Designing a minibinder against an RsbRD N-terminal domain protein

The site studied here poses a mixed chemical problem. Its helices present acidic side chains, which are costly to pull out of water, right beside aromatic, aliphatic and small polar ones. The target was an RsbT co-antagonist protein RsbRD N-terminal domain-containing protein from unclassified Acidobacteriota, possibly a single domain of it, and the binder was a helical minibinder of 92 residues. All structures and effects on binding were computed predictions, not measurements.

Target sequence: MSSSTGRADFDRRVDTIEEAYEFFLAYASQGLPSDHSSATGQQIRQYLQGCDTALAGLGDFVLAFVDHAGLDQARYRAFVAVIERDARDAGAAIQLVLSLSAIGSQVIDNLNASIHLRALLTDLFLIDEVLKTASRA

Starting binder sequence: SRRSELRELYEIAKALAESGPDPNSVISRLAQRIAKKIEEALESDDPDDAYDELRQSVEGLLIVLLRHGSPEERKVAARLLERLDEMERENQ

From the binder's second helix, R33 formed salt bridges with target D15, E18, E19 and E22, as did K37 with E19 and E22. Binder I34 lay against target E22, L30 against Y21, R29 against F125, and V26 against R118, L121, T122 and F125. From the third helix, binder L61 and V64 met target L25, H68 met A113, and R67 paired with D109, while Q56 touched target A26 and hydrogen-bonded to Q30.

The first candidate carried N24->Q/R29->T, and its predicted binding outcome against the starting design was a loss. Binder N24, in a loop, had no stable contact, whereas R29 had rested on target F125. The candidate could not be placed reliably on the target. Threonine may be too short to reach that ring, though the replacements were not separated.

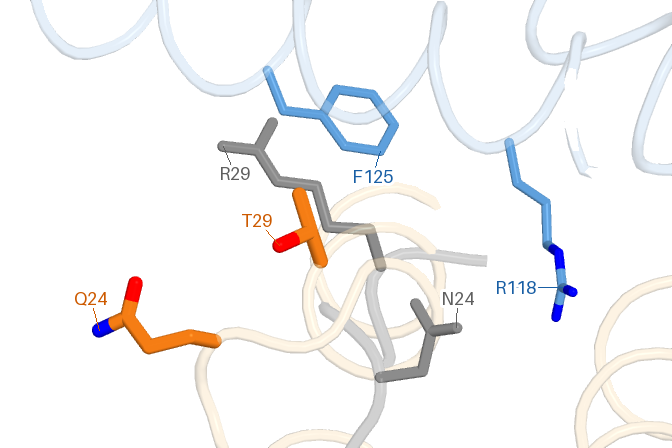
N24->Q/R29->T near target R118 and F125, with old side chains gray, new ones orange and target residues blue. Only one of the repeated predictions is pictured each time, with dashes for its possible hydrogen bonds; the discussion ignores those that don't recur across predictions.

For the binder carrying L30->E/L61->N, predicted association was disfavored relative to the start. The leucines had covered target Y21 and L25, respectively, and no dependable binding mode emerged without them. Polar groups facing these greasy side chains would probably give up water with little in return.

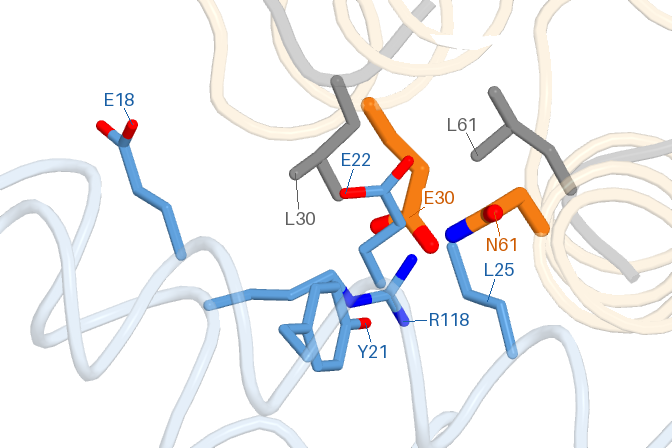
L30->E/L61->N, overlaid on the earlier design's pose, with target E18, Y21, E22, L25 and R118.

With S28->A, predicted affinity came out flat. Neither serine nor alanine at this second-helix position held a contact with the target. Binder R33 picked up some packing against target E19, without evident benefit, and the starting design stayed.

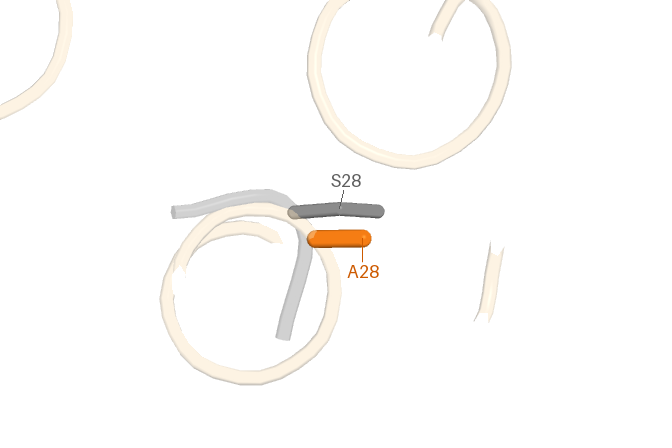
S28->A, with no target residue near enough to draw.

Placing I34->E/S57->D in the best design so far shifted predicted binding unfavorably. Binder I34 had leaned on target E22, while S57, on the third helix, grazed E22, L25 and A26. The new complex was too uncertain to interpret, but repulsion between the added carboxylates and target E22 is a reasonable inference.

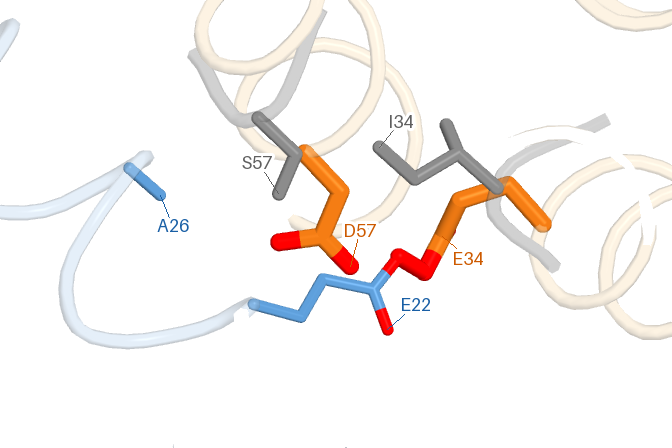
I34->E/S57->D with target E22 and A26.

It seemed that D46->K was inconsequential for predicted binding. This binder loop position made no lasting target contact with either charge. Binder S57 settled against target E22, but the replacement was not kept.

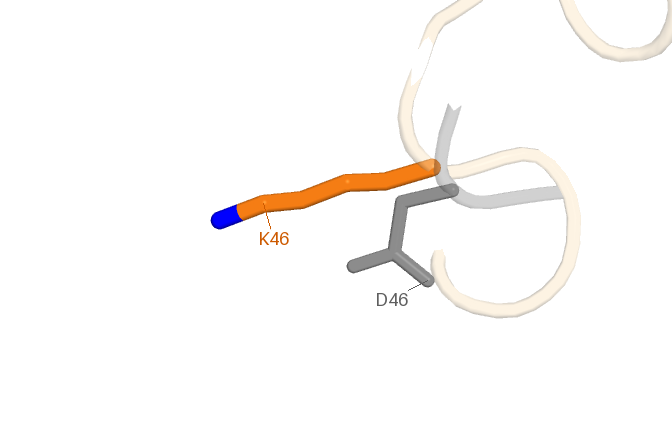
D46->K, with no target residue within drawing range.

The computed binding outcome for L30->M/E59->Q, still compared with the start, was a gain. Methionine preserved the contact with target Y21 and extended to E22, perhaps because its unbranched chain adapts more readily than leucine. Binder position 59, on the third helix, only brushed target S29 before and after, but shed a negative charge near an acidic surface. Binder S57 also gained packing against target E22, and I63 against S29. Either replacement could have helped, and both were carried forward.

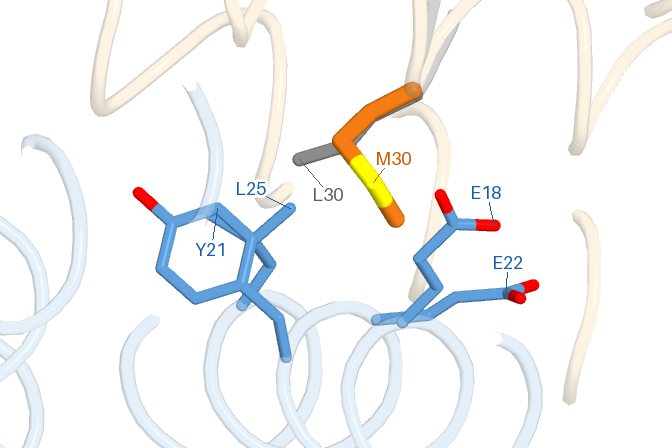
L30->M with target E18, Y21, E22 and L25.

For the candidate carrying R33->G/K37->R, modelled association was strongly disfavored relative to the best design so far. These binder positions had supplied the salt bridges to target D15, E18, E19 and E22, and no credible arrangement of the complex remained. Glycine removes a charged side chain and tends to loosen a helix, which arginine at position 37 apparently could not offset.

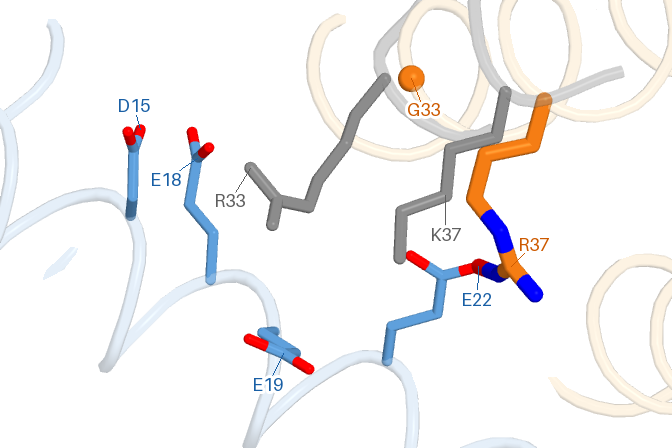
R33->G/K37->R with target D15, E18, E19 and E22.

Predicted affinity stayed level with R7->E. This position on the binder's first helix engaged the target in neither form, which probably explains why a charge reversal was tolerated. Binder V64 lost its contact with target L25 at no apparent cost, and R7 was retained.

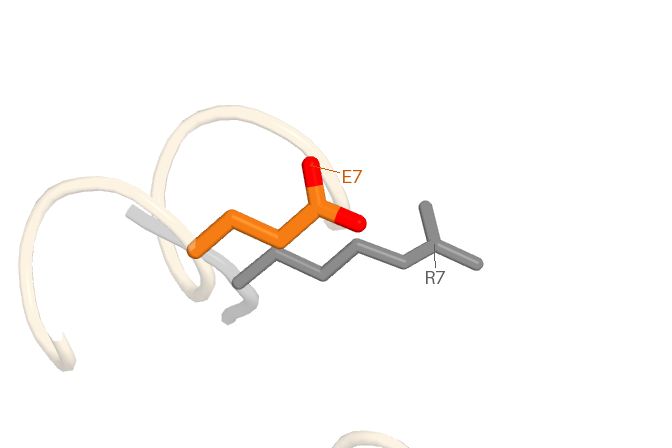
R7->E, with no target residue close enough to show.

Introducing M30->Q/I34->L shifted predicted binding sharply for the worse. The binder's new glutamine still touched target Y21 and added a hydrogen bond to E18, while leucine maintained the contact with E22. Elsewhere, binder V26 lost its packing against target F125, and S57 against E22. A new hydrogen bond may not repay the cost of burying an amide, although the altered branching at position 34 could also be responsible.

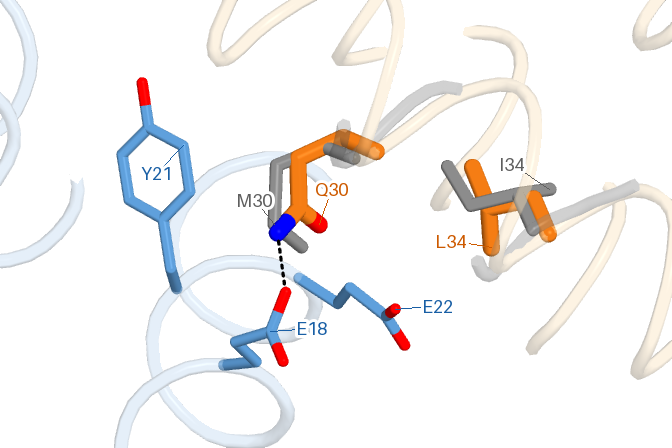
M30->Q/I34->L with target E18, Y21 and E22.

H68->Y appeared unfavorable to predicted binding. Both rings sat against target A113, but other third-helix contacts changed. Binder Q56 gained a backbone hydrogen bond to target S29, while binder S57, I63 and V64 lost their packing against target E22, S29 and L25, respectively. The larger ring may have nudged the helix out of position.

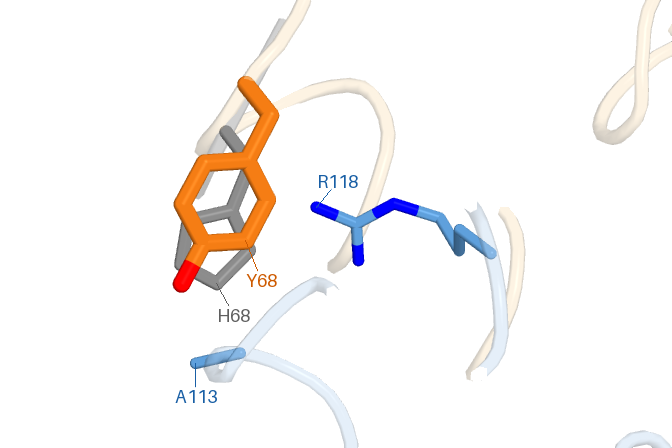
H68->Y with target A113 and R118.

Against the best design so far, the predicted outcome for R29->I/Q59->E was a large loss. Binder R29 had contacted target F125 and Q59 had skimmed S29, but the candidate had no trustworthy placement. Isoleucine lacks arginine's reach and charge, and together the replacements made the binder more negative, which plausibly suits this acidic site poorly.

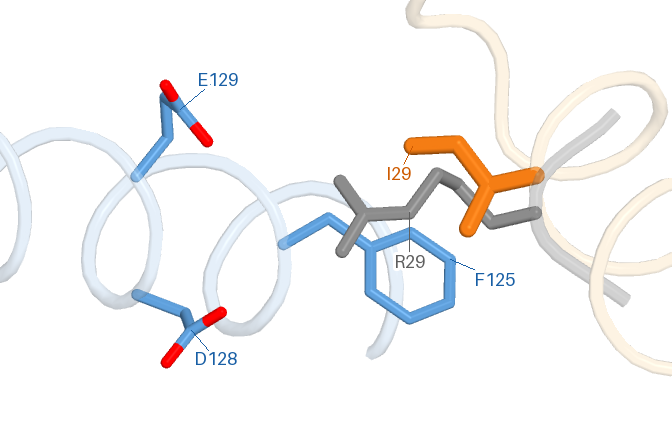
R29->I with target F125, D128 and E129.

With Q56->L/R67->K, computed association was on par with the best design so far. Leucine gave up the hydrogen bond to target Q30, but lay against A26, S29 and Q30 and made a backbone hydrogen bond to S29. Lysine preserved the salt bridge to target D109. Contacts gained by binder V26 and G60 may have balanced those lost by S57, I63 and V64. The pair was not adopted.

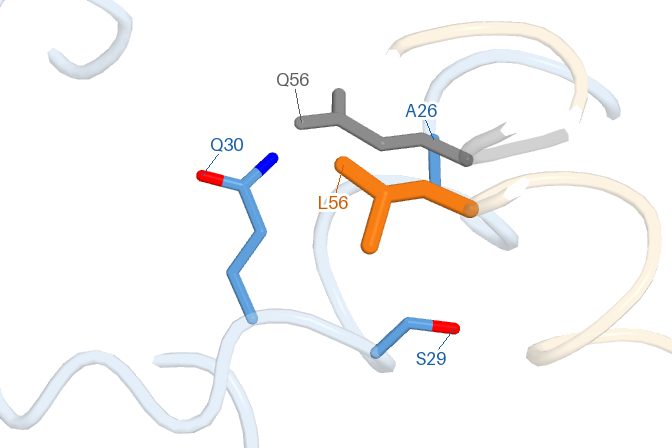
Q56->L with target A26, S29 and Q30.

For E43->A/Q56->L, predicted affinity went up. Binder position 43, on the second helix, had no stable target contact either way. At position 56, packing against target Q30 replaced the hydrogen bond to it and the contact with A26. These contacts do not readily explain the gain. Removing a negative charge may have helped, or leucine may work better alongside R67 than K67. Both replacements joined the best design so far.

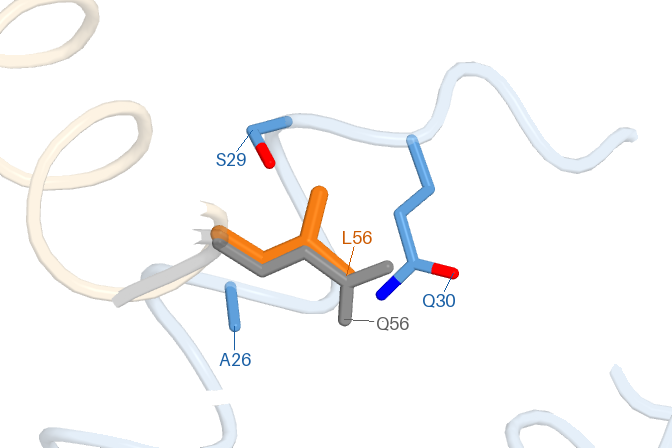
Q56->L beside target A26, S29 and Q30.

On its own, R33->Q shifted predicted binding very unfavorably. The arginine had bridged to target D15, E18, E19 and E22, and with glutamine the binder found no convincing position. Glutamine is comfortable in a helix and can donate hydrogen bonds, so this single replacement suggests that arginine's charge and reach were what mattered.

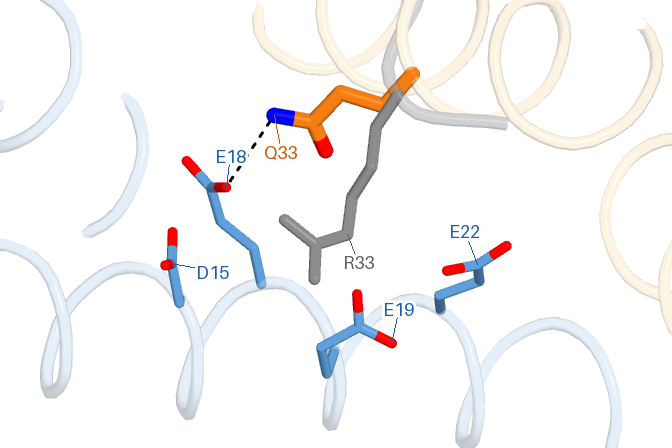
R33->Q with target D15, E18, E19 and E22.

It seemed that I34->L/G60->P was highly unfavorable to modelled binding. Binder I34 had rested on target E22, and G60 had lightly touched L25 and S29. No reliable complex was obtained. Proline lacks the backbone hydrogen that a helix needs and may have distorted the third helix, but I34->L, present in an earlier large loss too, cannot be cleared.

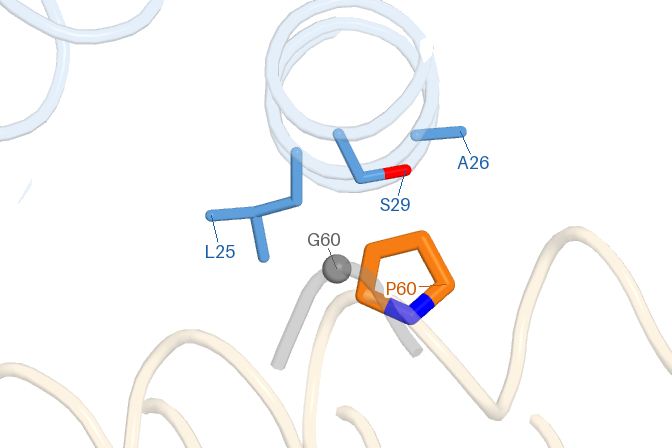
G60->P with target L25, A26 and S29.

The predicted binding outcome for N24->M/L61->Y was a large loss against the best design so far. Methionine turned a glancing contact with target F125 into packing against F125 and E129, and tyrosine met target L25 more fully than leucine had. Binder L56 also reached target A26. However, binder S57 lost its hydrogen bond and packing with target E22, and H68 its hydrogen bond to D109. The added bulk may have bought local contact at the expense of these polar pairings.

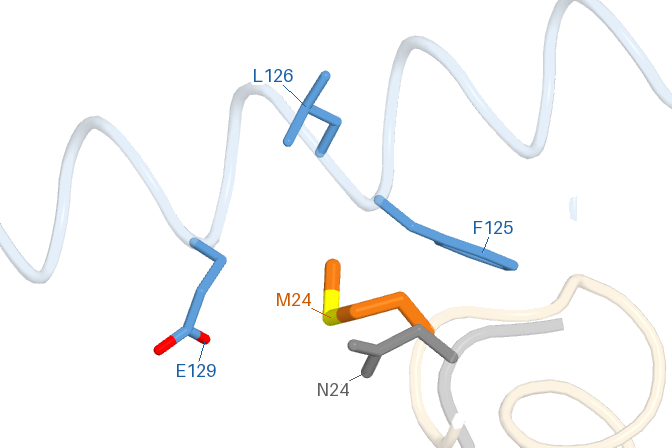
N24->M with target F125, L126 and E129.

For the binder carrying R29->F, predicted association was disfavored. Phenylalanine met target F125 as arginine had, and binder L56 gained contact with target A26, but binder S57 lost its hold on target E22 and V64 on L25. Touching F125 was apparently not enough. Every replacement tried at position 29 removed a positive charge, which may be part of their shared problem.

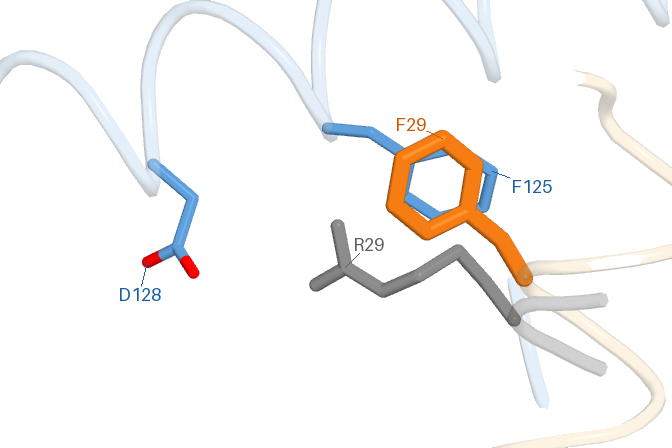
R29->F with target F125 and D128.

With V64->F, predicted affinity rose by a large margin. Valine on the third helix had touched only target L25, whereas phenylalanine kept that contact and reached N112, A113 and R118. Binder Q59 gained a hydrogen bond to target S29, R67 gained one to the backbone of A28, and H68 packed against D109. The ring probably filled space that valine had left empty and seated the helix more closely. The replacement was kept.

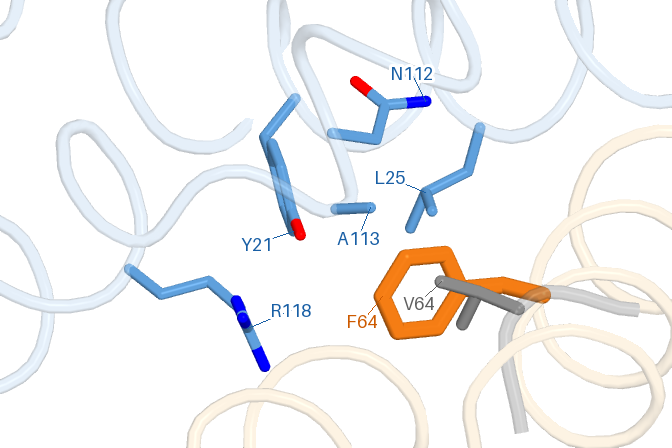
V64->F with target Y21, L25, N112, A113 and R118.

That candidate was the best design overall. It carried L30->M/E43->A/Q56->L/E59->Q/V64->F, had a confidently modelled interface, and was predicted to bind far better than the start.

Final binder sequence: SRRSELRELYEIAKALAESGPDPNSVISRMAQRIAKKIEEALASDDPDDAYDELRLSVQGLLIFLLRHGSPEERKVAARLLERLDEMERENQ

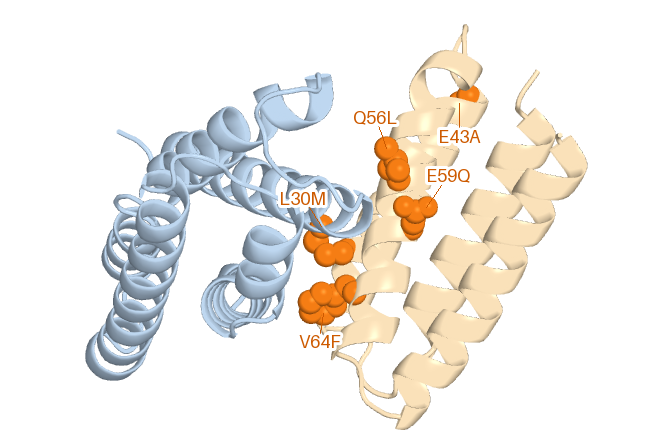
The whole final complex, with the target pale blue, the binder pale orange and side chains that differ from the start as orange spheres.

The predictions favor a binder that meets target D15, E18, E19 and E22 with long, positively charged side chains, above all R33, accompanied by K37. Next to these they favor nonpolar packing, with binder M30 on target Y21 and E22, I34 on E22, V26 on Y21, R118 and L121, and L61 on L25. The clearest single improvement was an aromatic ring at binder position 64, spanning target L25, N112, A113 and R118. Around it, the favored design paired binder R67 and H68 with target D109, S57 with E22, and Q59 with S29. It also kept binder R29 against target F125 and placed L56 against Q30, though L56, like M30 and Q59, was never tested alone.

The predictions argue against removing the arginines at binder positions 29 and 33 or enlarging H68 to tyrosine. Less certainly, because the replacements came in pairs, they disfavor acids near target E22, polar side chains at binder positions 30 and 61, tyrosine at 61 and proline within the third helix. They favor added bulk where it reaches more of the target while leaving the neighboring contacts intact.